Engineer: The target is a DUF7344 domain-containing protein from Halobacteriales, possibly just one domain of it: MDLDEVLRAISNRERRFALYYLRERGSSSVERLADVVGTWLAVEDGTAPVDVEERDRLFRALRETHLPELSELGLVDYDPGAGDVSLVPPCGVVDPLLETTAALEQARRVPPSAEAAAARNDDAL

The starting binder is a nanobody, numbered sequentially along its chain: QVQLQESGGGLVQAGGSLRLSCAASGSIEDADAITWYRQAPGKQREWVATMPQFRPSRYASSVEGRFTLSRDNAKNTVYLQMNSLKPEDTAVYYCNLRRSTKQYWGQGTQVTVSS

A model of the two together, with the target as the first chain:
């Protein structure tokens, strides 16, 4: 898997957030992944958690598009019959790229006044 | 099947602070999100803040920098610390717990900020 393929695969926001969850947990059902990622994306956008209709759309996108494509690229092991997905242990390029994109997601959603609050919250974490 | 009980509301002068509590009848560790909403008389319910699983909390722009979420998993309780309160923060505050496609709501606690 070359760098261009990795960058193309992670250019999709829903795939990035699915991969962030799998890096945290190792594995998931597709239903659980849709529940958590749907919530994360809404919170990232500064809105209330998604409704059932949007969650179901994300579930279908994960099942029918995102996870099959990530599986073909060797980034996940996806069993569509069981509805289970697990992270393939990342190679050297994939892991640092996801760490970088995760950090950029965080920085982009933090307004200037929140930088002072984030420094305060670092002490609380 | 999860019951939520808010507490800690009351009357406070502008510039003051309150801490709201949302106590759950069961574990909060596996919740997808715990969210505070508020509703002022004659207005629609407004999103205030969300504590999602495994990621940092997020706040509405109107409260960012003044309100802070925290939790105590041993007590199954989420807290909303409200500092630098303004009269426009006056509302009934509702706690919401999301688990998969289900949502659970508390009965609300009144916060009144006098000028």
């Amino acid at each position: 898997m070359d760098l261009d393929e990795v960058l193309r695969a992670i250019s999709n926001r829903e795939r990035r957030f699915a991969l962030y969850y799998l890096r945290e947990r190792g594995s998931s059902s597709v239903e659980r992944l849709a529940d958590v990622v749907g919530t994360w994306l809404a919170v990232e956008d500064g809105t209330a958690p998604v409704d059932v209709e949007e969650r179901d759309r994300l579930f279908r996108a994960l099942r029918e598009t995102h996870l099959p494509e990530l599986s073909e690229l060797g980034l996940v092991d996806y069993d569509p019959g069981a509805g289970d997905v697990s992270l393939v242990p990342p190679c050297g390029v994939v892991d640092p790229l996801l760490e970088t994109t995760a950090a950029l997601e965080q920085a982009r959603r933090v307004p200037p006044s929140a930088e002072a609050a984030a420094a305060r919250n670092d002490d609380a974490l | 099947q999860v019951q939520l009980q808010e507490s800690g509301g009351g009357l406070v002068q502008a510039g003051g602070s309150l801490r709201l509590s949302c106590a759950a009848s069961g574990s909060i560790e596996d919740a997808d999100a715990i969210t505070w909403y508020r509703q002022a008389p004659g207005k629609q319910r407004e999103w205030v803040a969300t504590m999602p699983q495994f990621r940092p909390s997020r706040y509405a722009s109107s409260v960012e920098g003044r309100f802070t979420l925290s939790r105590d998993n041993a007590k199954n309780t989420v807290y909303l610390q409200m500092n630098s309160l303004k009269p426009e923060d006056t509302a009934v505050y509702y706690c919401n717990l999301r688990r998969s496609t289900k949502q659970y709501w508390g009965q609300g606690t009144q916060v009144t900020v006098s000028s």

How does it sit?

Analyst: The structures and outcomes here come from computation, so they are plausible but unmeasured. The binder's CDR2 loop lies against the target's helices. Its Phe54 rests among target Tyr21, Glu24, Arg25 and Trp40, while its Arg55 lies against Phe17 and Trp40 and forms a salt bridge with Glu44. In CDR1, binder Asp32 pairs with target Arg32. In CDR3, binder Ser100 hydrogen-bonds to target Asp35, and binder Arg98 to the backbone of Val50.

Engineer: Each step edits the binder and is compared with the incumbent, the best design so far. What comes of Thr35Phe in CDR1 with Ser100Asn in CDR3?

Analyst: Computed binding goes down. Thr35 only grazes target Pro49, whereas Ser100 has its hydrogen bond to Asp35. The variant has no reliable placement on the target, so its contacts are unknown. Both side chains grow, and either could crowd the interface.

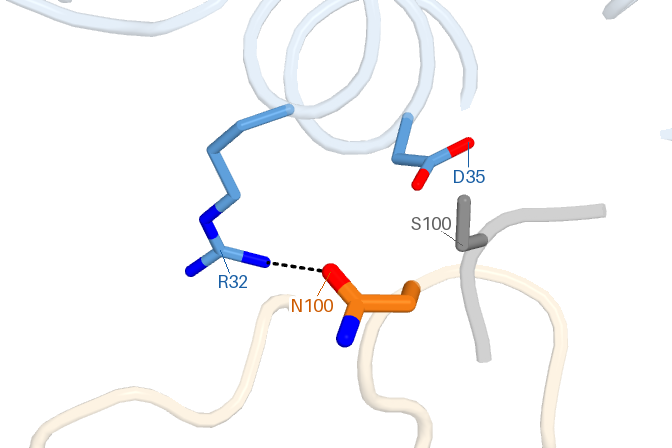
Ser100Asn beside target Arg32 and Asp35, with the old side chain gray, the new one orange and target residues blue. The close-ups each come from a single predicted structure, whose polar contacts are dashed; the text counts only contacts that most of the models share.

Engineer: And Ser100Glu alone?

Analyst: It is predicted to impair binding severely, and no dependable pose emerges. A small hydroxyl that can donate a hydrogen bond to target Asp35 becomes a longer, negative side chain, which probably repels that aspartate.

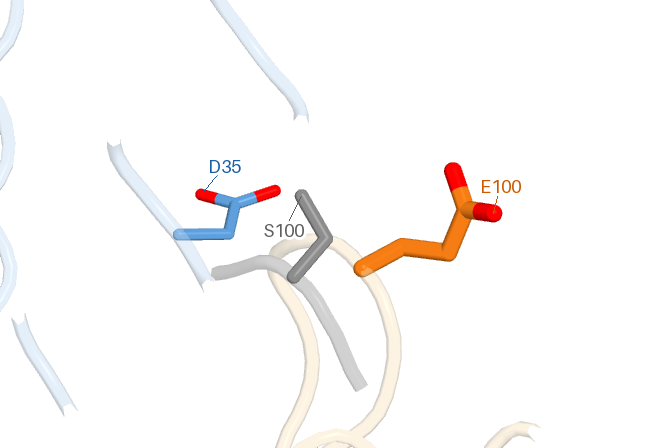
Ser100Glu overlaid on the earlier pose, near target Asp35.

Engineer: What about Arg55Ser in CDR2?

Analyst: Computed binding goes down sharply. Arginine lays its long side chain against target Phe17 and Trp40 and offers its charge to Glu44. Serine has neither the reach nor the charge, which may be why the variant finds no convincing position.

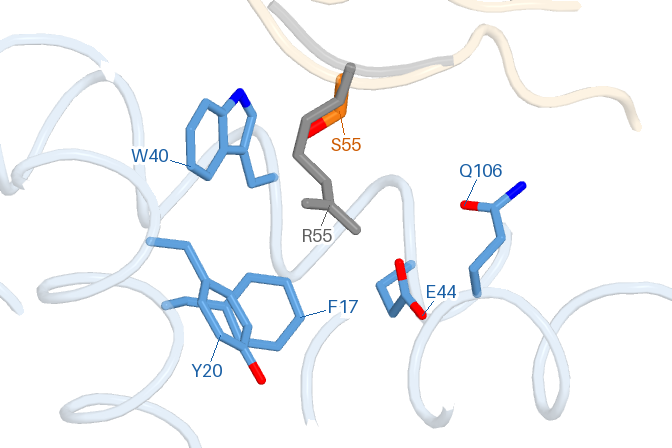
Arg55Ser overlaid on the earlier pose, with target Phe17, Tyr20, Trp40, Glu44 and Gln106.

Engineer: How does Asp30Trp in CDR1 fare with Phe54Leu in CDR2?

Analyst: The pair is predicted to improve binding greatly and becomes the incumbent. Trp30, like the aspartate, only brushes target Arg32. Leu54 keeps phenylalanine's neighbours, Tyr21, Glu24, Arg25 and Trp40, and may fit them more comfortably. The binder shifts: its framework Trp47 gains target Pro112 and Ala117, its Thr50 eases off Val43, and its Gln53 loses a hydrogen bond to Arg32. Binder Arg99 also comes near that like-charged Arg32. This step cannot divide the credit between the edits.

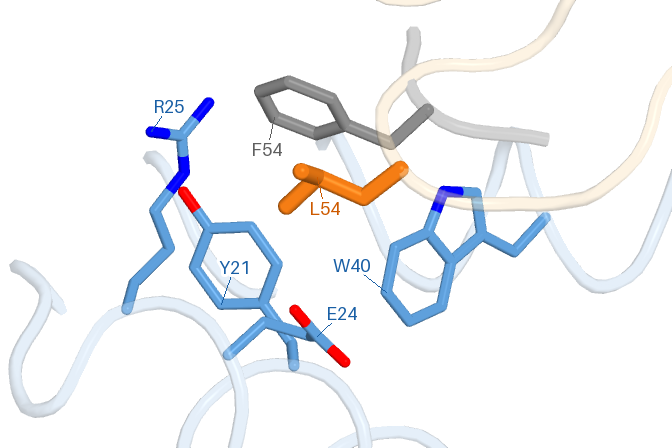
Phe54Leu among target Tyr21, Glu24, Arg25 and Trp40.

Engineer: On that incumbent, what do Ala33Lys in CDR1 and Arg99Asn in CDR3 do?

Analyst: Computed binding goes down steeply, with no trustworthy pose. Asn99 would remove the repulsion with target Arg32, but Lys33 puts a long, charged chain where alanine just reaches Thr39. Crowding there is possible, as is the loss of something useful in Arg99.

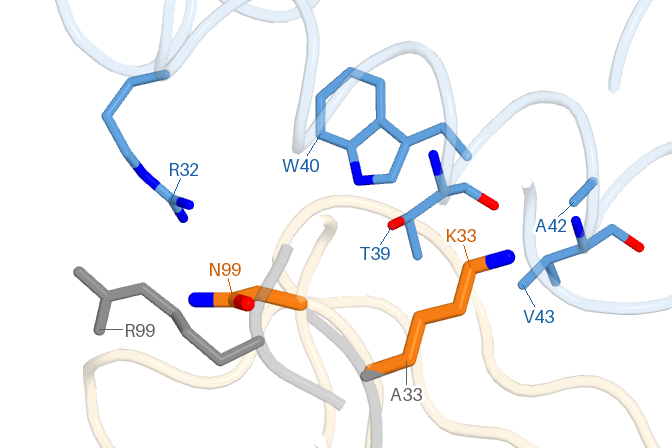
Ala33Lys and Arg99Asn overlaid on the earlier pose, with target Arg32, Thr39, Trp40, Ala42 and Val43.

Engineer: What happens with Arg58Gln in CDR2?

Analyst: It is predicted to impair binding heavily. Arg58 lies against target Val43 and Arg109, whereas glutamine holds no consistent contact. The binder moves, its Trp47 leaving target Ala117 and its Pro52 leaving Val43. Arginine's reach seems to outweigh the cost of a nearby positive charge.

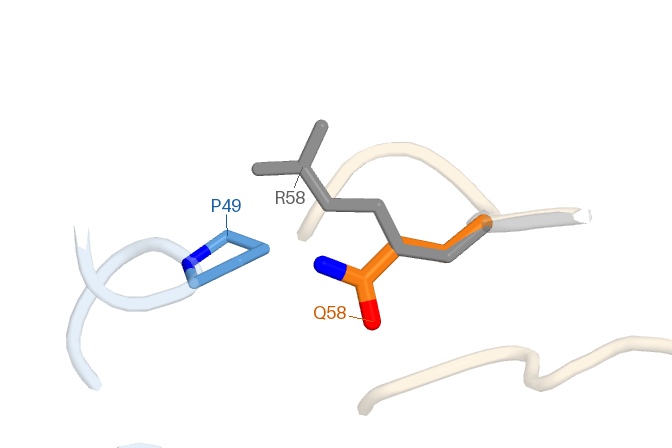
Arg58Gln near target Pro49, with the old binder overlaid on the new pose.

Engineer: And Thr50Met with Ser57Trp, both in CDR2?

Analyst: Computed binding goes far down, and the placement becomes uncertain. Thr50 skims target Val43, and Ser57 makes a backbone hydrogen bond with Arg109. That bond needs no particular side chain, but added bulk at either position could displace the loop.

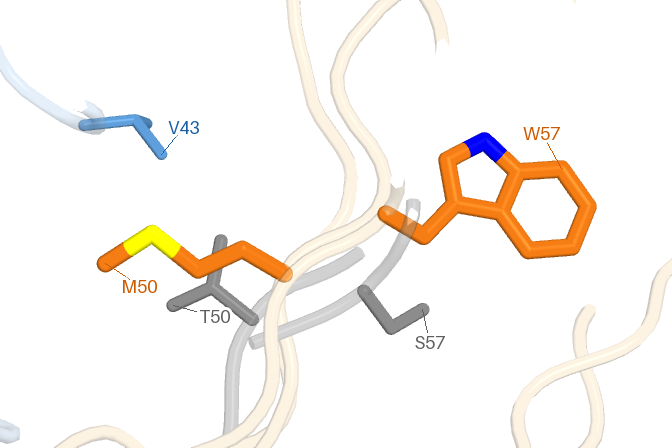
Thr50Met and Ser57Trp, with target Val43.

Engineer: What of Leu54Tyr with Arg99Tyr?

Analyst: Together they are predicted to impair binding markedly, leaving no credible pose. Tyr99 removes a positive charge near target Arg32, while Tyr54 brings a ring and hydroxyl into leucine's place by Tyr21 and Trp40. Either edit could be responsible.

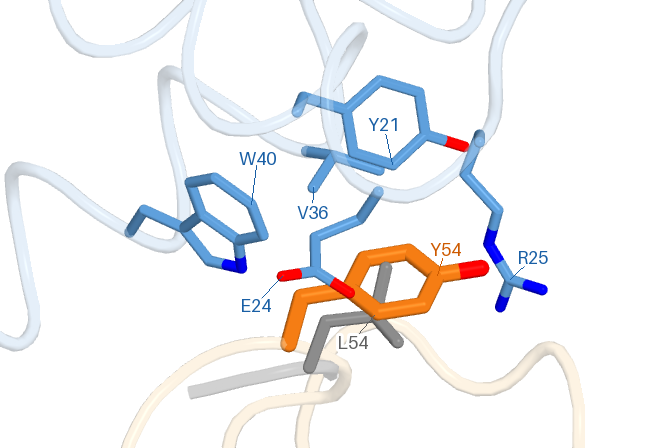
Leu54Tyr overlaid on the earlier pose, among target Tyr21, Glu24, Arg25, Val36 and Trp40.

Engineer: Suppose Leu54Tyr comes with Ala33Gln instead?

Analyst: Computed binding again goes down sharply, without a settled pose. The recurrence casts suspicion on tyrosine's fit. However, this variant also enlarges Ala33 beside target Thr39, as the lysine variant does, so neither edit is isolated.

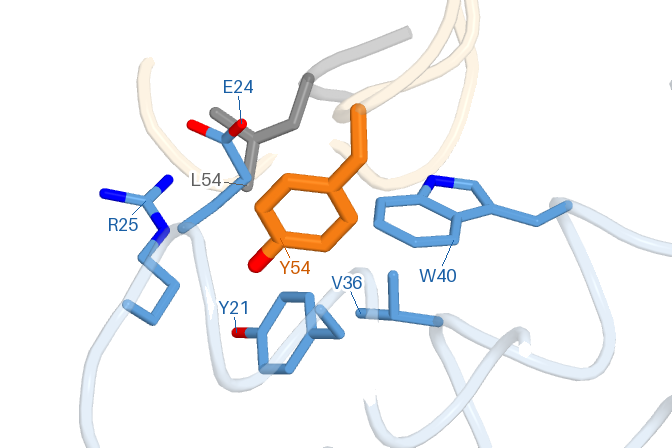
Leu54Tyr from this pair, overlaid on the earlier pose, with target Tyr21, Glu24, Arg25, Val36 and Trp40.

Engineer: How about Gln53Leu in CDR2 with Arg98Leu in CDR3?

Analyst: They are predicted to impair binding severely, and the variant cannot be placed reliably. Gln53 has a backbone hydrogen bond with target Trp40, which leucine could in principle keep. Arg98 rests against Pro49 and bonds to the backbone of Val50, which a leucine side chain cannot do. That suggests a cause without establishing it.

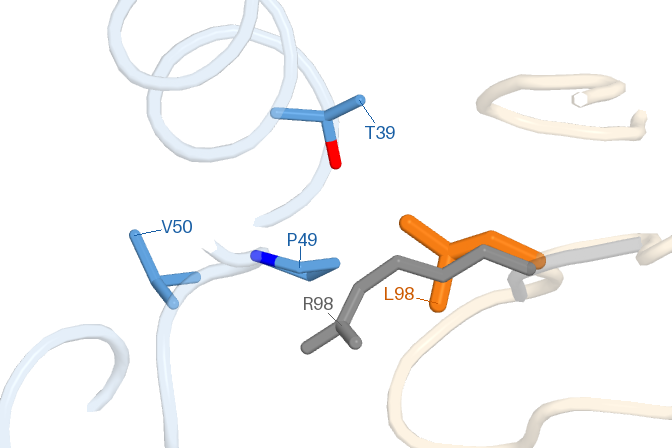
Arg98Leu overlaid on the earlier pose, near target Thr39, Pro49 and Val50.

Engineer: What does Arg98Met do by itself?

Analyst: Computed binding goes down steeply, again with no dependable pose. Methionine is long and flexible enough that it might cover target Pro49, but it has no hydrogen-bond donor for Val50. Arginine's polar tip therefore appears important.

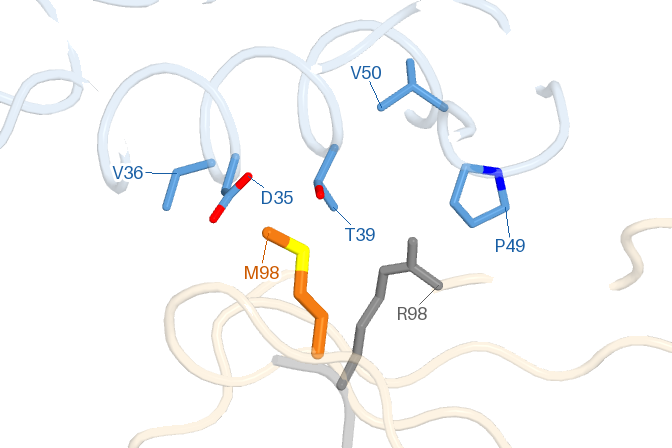
Arg98Met with target Asp35, Val36, Thr39, Pro49 and Val50.

Engineer: And Leu54Phe with Thr101Leu in CDR3?

Analyst: The combination is predicted to impair binding greatly, and its pose is unresolved. Phe54 restores the starting residue, which can occupy the site by target Trp40. Leu101 replaces a compact threonine that nestles against target Val52 and Arg55. The ring may fit less well than leucine, position 101 may lack room, or both.

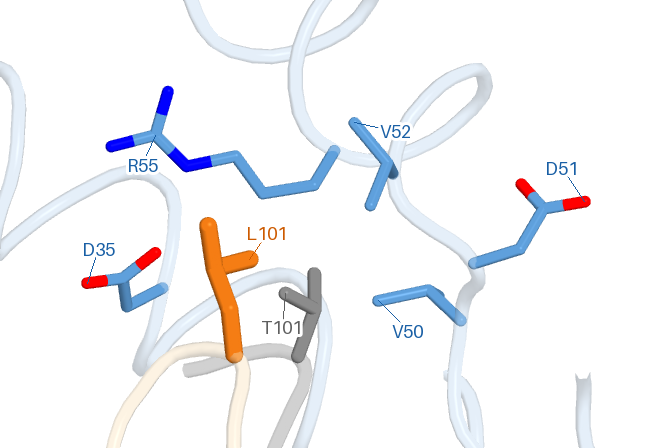
Thr101Leu overlaid on the earlier pose, with target Asp35, Val50, Asp51, Val52 and Arg55.

Engineer: What about Leu54Val alone?

Analyst: Computed binding goes far down, with no convincing placement. Valine is hydrophobic too, but shorter and branched nearer the backbone. It probably cannot fill the space among target Tyr21, Glu24, Arg25 and Trp40, so shape seems to matter as well as hydrophobicity.

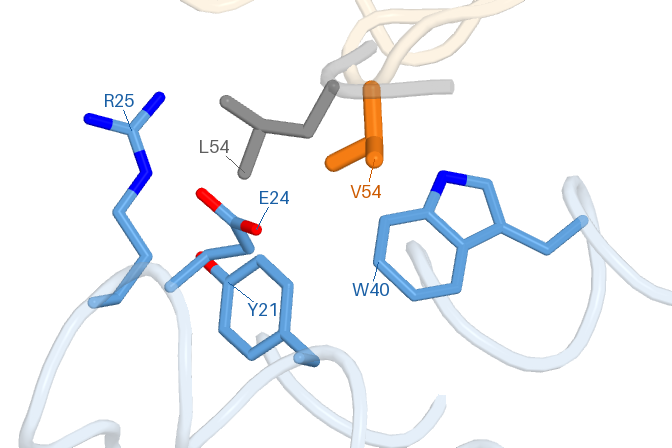
Leu54Val overlaid on the earlier pose, among target Tyr21, Glu24, Arg25 and Trp40.

Engineer: How do Arg58Glu and Arg98Val fare?

Analyst: They are predicted to impair binding heavily, and no reliable pose remains. Glu58 might seem to complement target Arg109, but it is shorter than the arginine lying along Val43. Val98 cannot make the side-chain bond to Val50. Replacing either arginine alone is already costly in the predictions, so both edits may contribute.

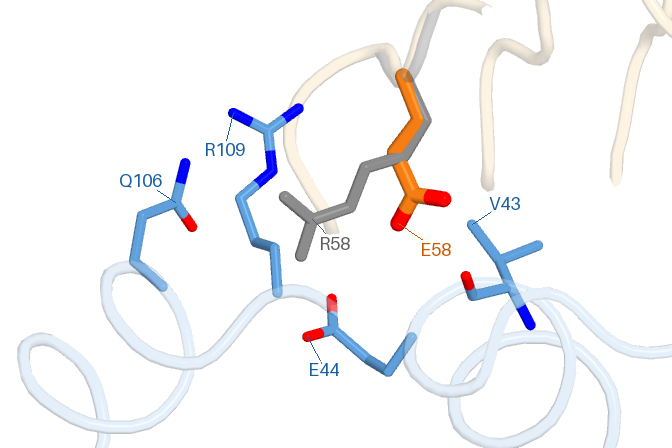
Arg58Glu overlaid on the earlier pose, with target Val43, Glu44, Gln106 and Arg109.

Engineer: And Gln53Gly with Thr101Ser?

Analyst: Computed binding goes down sharply. Gly53 keeps the backbone bond with target Trp40, but Ser101, lacking threonine's methyl, no longer holds Val52 and Arg55. The binder shifts, and its Trp47 loses target Pro112 and Ala117, though its Thr50 gains Val43 and its Arg58 bonds to the backbone of Glu105 and Gln106. Lost packing at 101 or a looser loop at 53 could explain the result.

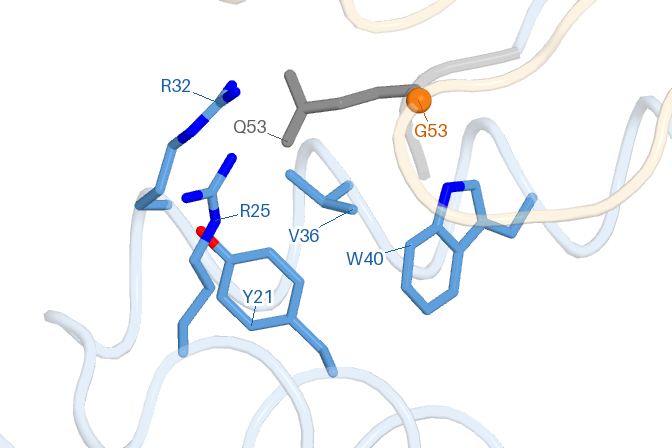
Gln53Gly with target Tyr21, Arg25, Arg32, Val36 and Trp40.

Engineer: What if Trp30Asp restores the starting residue there?

Analyst: That is predicted to impair binding. Asp30 makes a backbone hydrogen bond with target Arg32, binder Gln53 regains its bond to that arginine, and binder Thr50 returns to Val43, while Trp47 loses target Ala117. Tryptophan thus seems to contribute alongside Leu54, but its faint contact with Arg32 does not explain why.

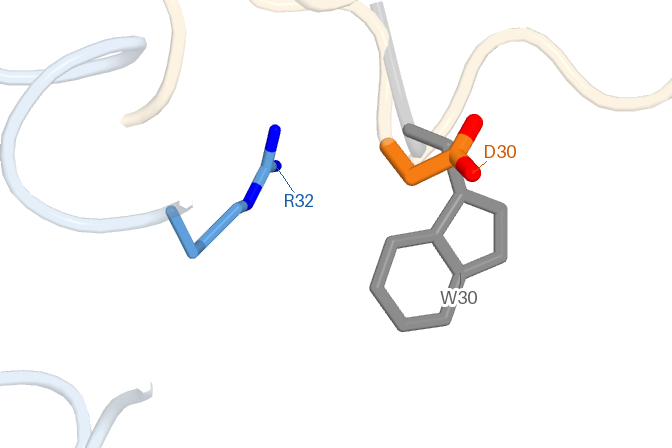
Trp30Asp beside target Arg32.

Engineer: What comes of Gln53Leu with Ser57Trp?

Analyst: Computed binding goes down. Leu53 reaches target Val36, but the backbone bond with Trp40 disappears. Trp57 loses serine's backbone bond with Arg109 and merely grazes Gln106. In the shifted pose, binder Asp32 bonds to target Thr39 and binder Arg45 to the backbone of Asn121, while Trp47 and Pro52 lose target contacts. The bulky indole may be pushing CDR2 out of position.

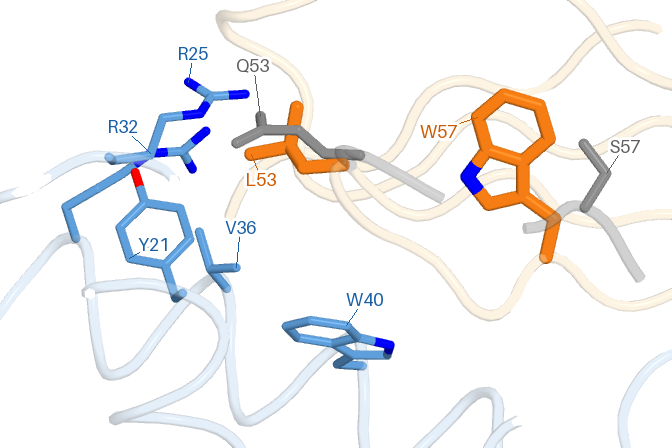
Gln53Leu from this pair, with target Tyr21, Arg25, Arg32, Val36 and Trp40.

Engineer: And Gln53Leu alone?

Analyst: It is predicted to improve binding, and the variant becomes the incumbent. Leu53 adds hydrophobic contact with target Val36 while keeping the backbone bond with Trp40. Binder Thr50 gains Val43 and binder Arg58 bonds to the backbone of Glu105 and Gln106, though Trp47 gives up Pro112 and Ala117. Those side effects also accompany the glycine variant, so the Val36 contact is the likelier benefit. This points to Ser57Trp and Arg98Leu as the liabilities in the earlier pairings.

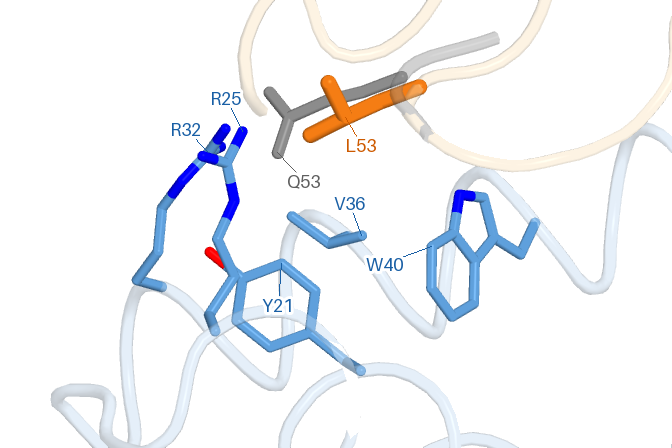
Gln53Leu with target Tyr21, Arg25, Arg32, Val36 and Trp40.

Engineer: On that incumbent, what does Arg55Asn do?

Analyst: Computed binding goes down steeply, leaving no trustworthy pose. Like serine, asparagine is short and neutral. It cannot form the salt bridge with target Glu44 and probably covers little of Phe17 and Trp40.

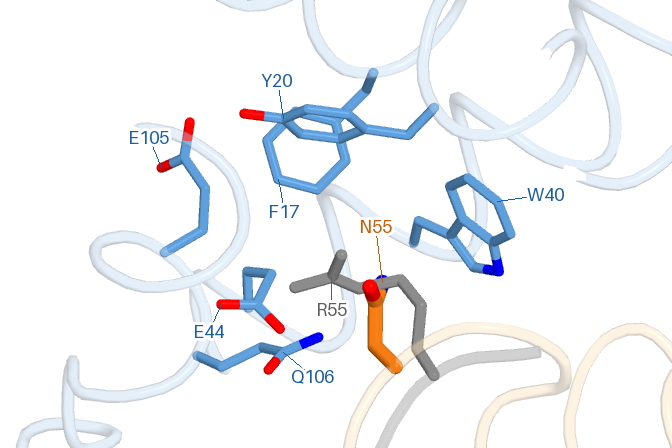
Arg55Asn overlaid on the earlier pose, with target Phe17, Tyr20, Trp40, Glu44, Glu105 and Gln106.

Engineer: Which design is best overall?

Analyst: The one carrying Asp30Trp, Gln53Leu and Phe54Leu. It has a confidently modelled interface and is predicted to bind far better than the start. Its sequence is: QVQLQESGGGLVQAGGSLRLSCAASGSIEWADAITWYRQAPGKQREWVATMPLLRPSRYASSVEGRFTLSRDNAKNTVYLQMNSLKPEDTAVYYCNLRRSTKQYWGQGTQVTVSS

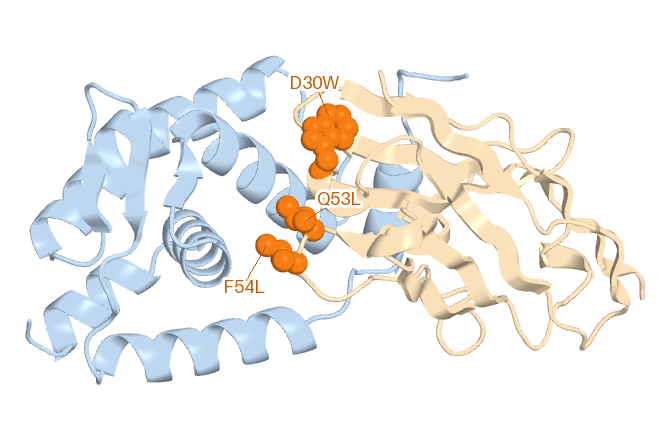
The whole final complex, with the target pale blue, the binder pale orange and side chains that differ from the start as orange spheres.

Engineer: What does this target want from a binder?

Analyst: The predictions favor a CDR2 that combines well-fitted hydrophobic side chains with long positive ones. That means leucine at 53 against target Val36, and leucine at 54 among Tyr21, Glu24 and Arg25. Arginine at 55 covers Phe17 and Trp40 and pairs with Glu44. Arginine at 58 also reaches Glu44 in the final model, along with the backbone of Glu105, Gln106 and Arg108.

In CDR3 they favor arginine at 98 by target Pro49, serine at 100 bonding to Asp35 and, less certainly, threonine at 101 against Val52. In CDR1, Asp32 keeps its salt bridge with target Arg32, and tryptophan is preferred to aspartate at 30 for unclear reasons. Framework residues, including Trp47 and Trp105, add contact with the target's C-terminal stretch.

They argue against replacing binder Arg55, Arg58 or Arg98 with shorter, uncharged residues, and against valine at 54, tryptophan at 57 or a negative charge at 100. Tyrosine at 54 and extra bulk at 33, 35 or 50 also look risky, though those edits appear only in pairs.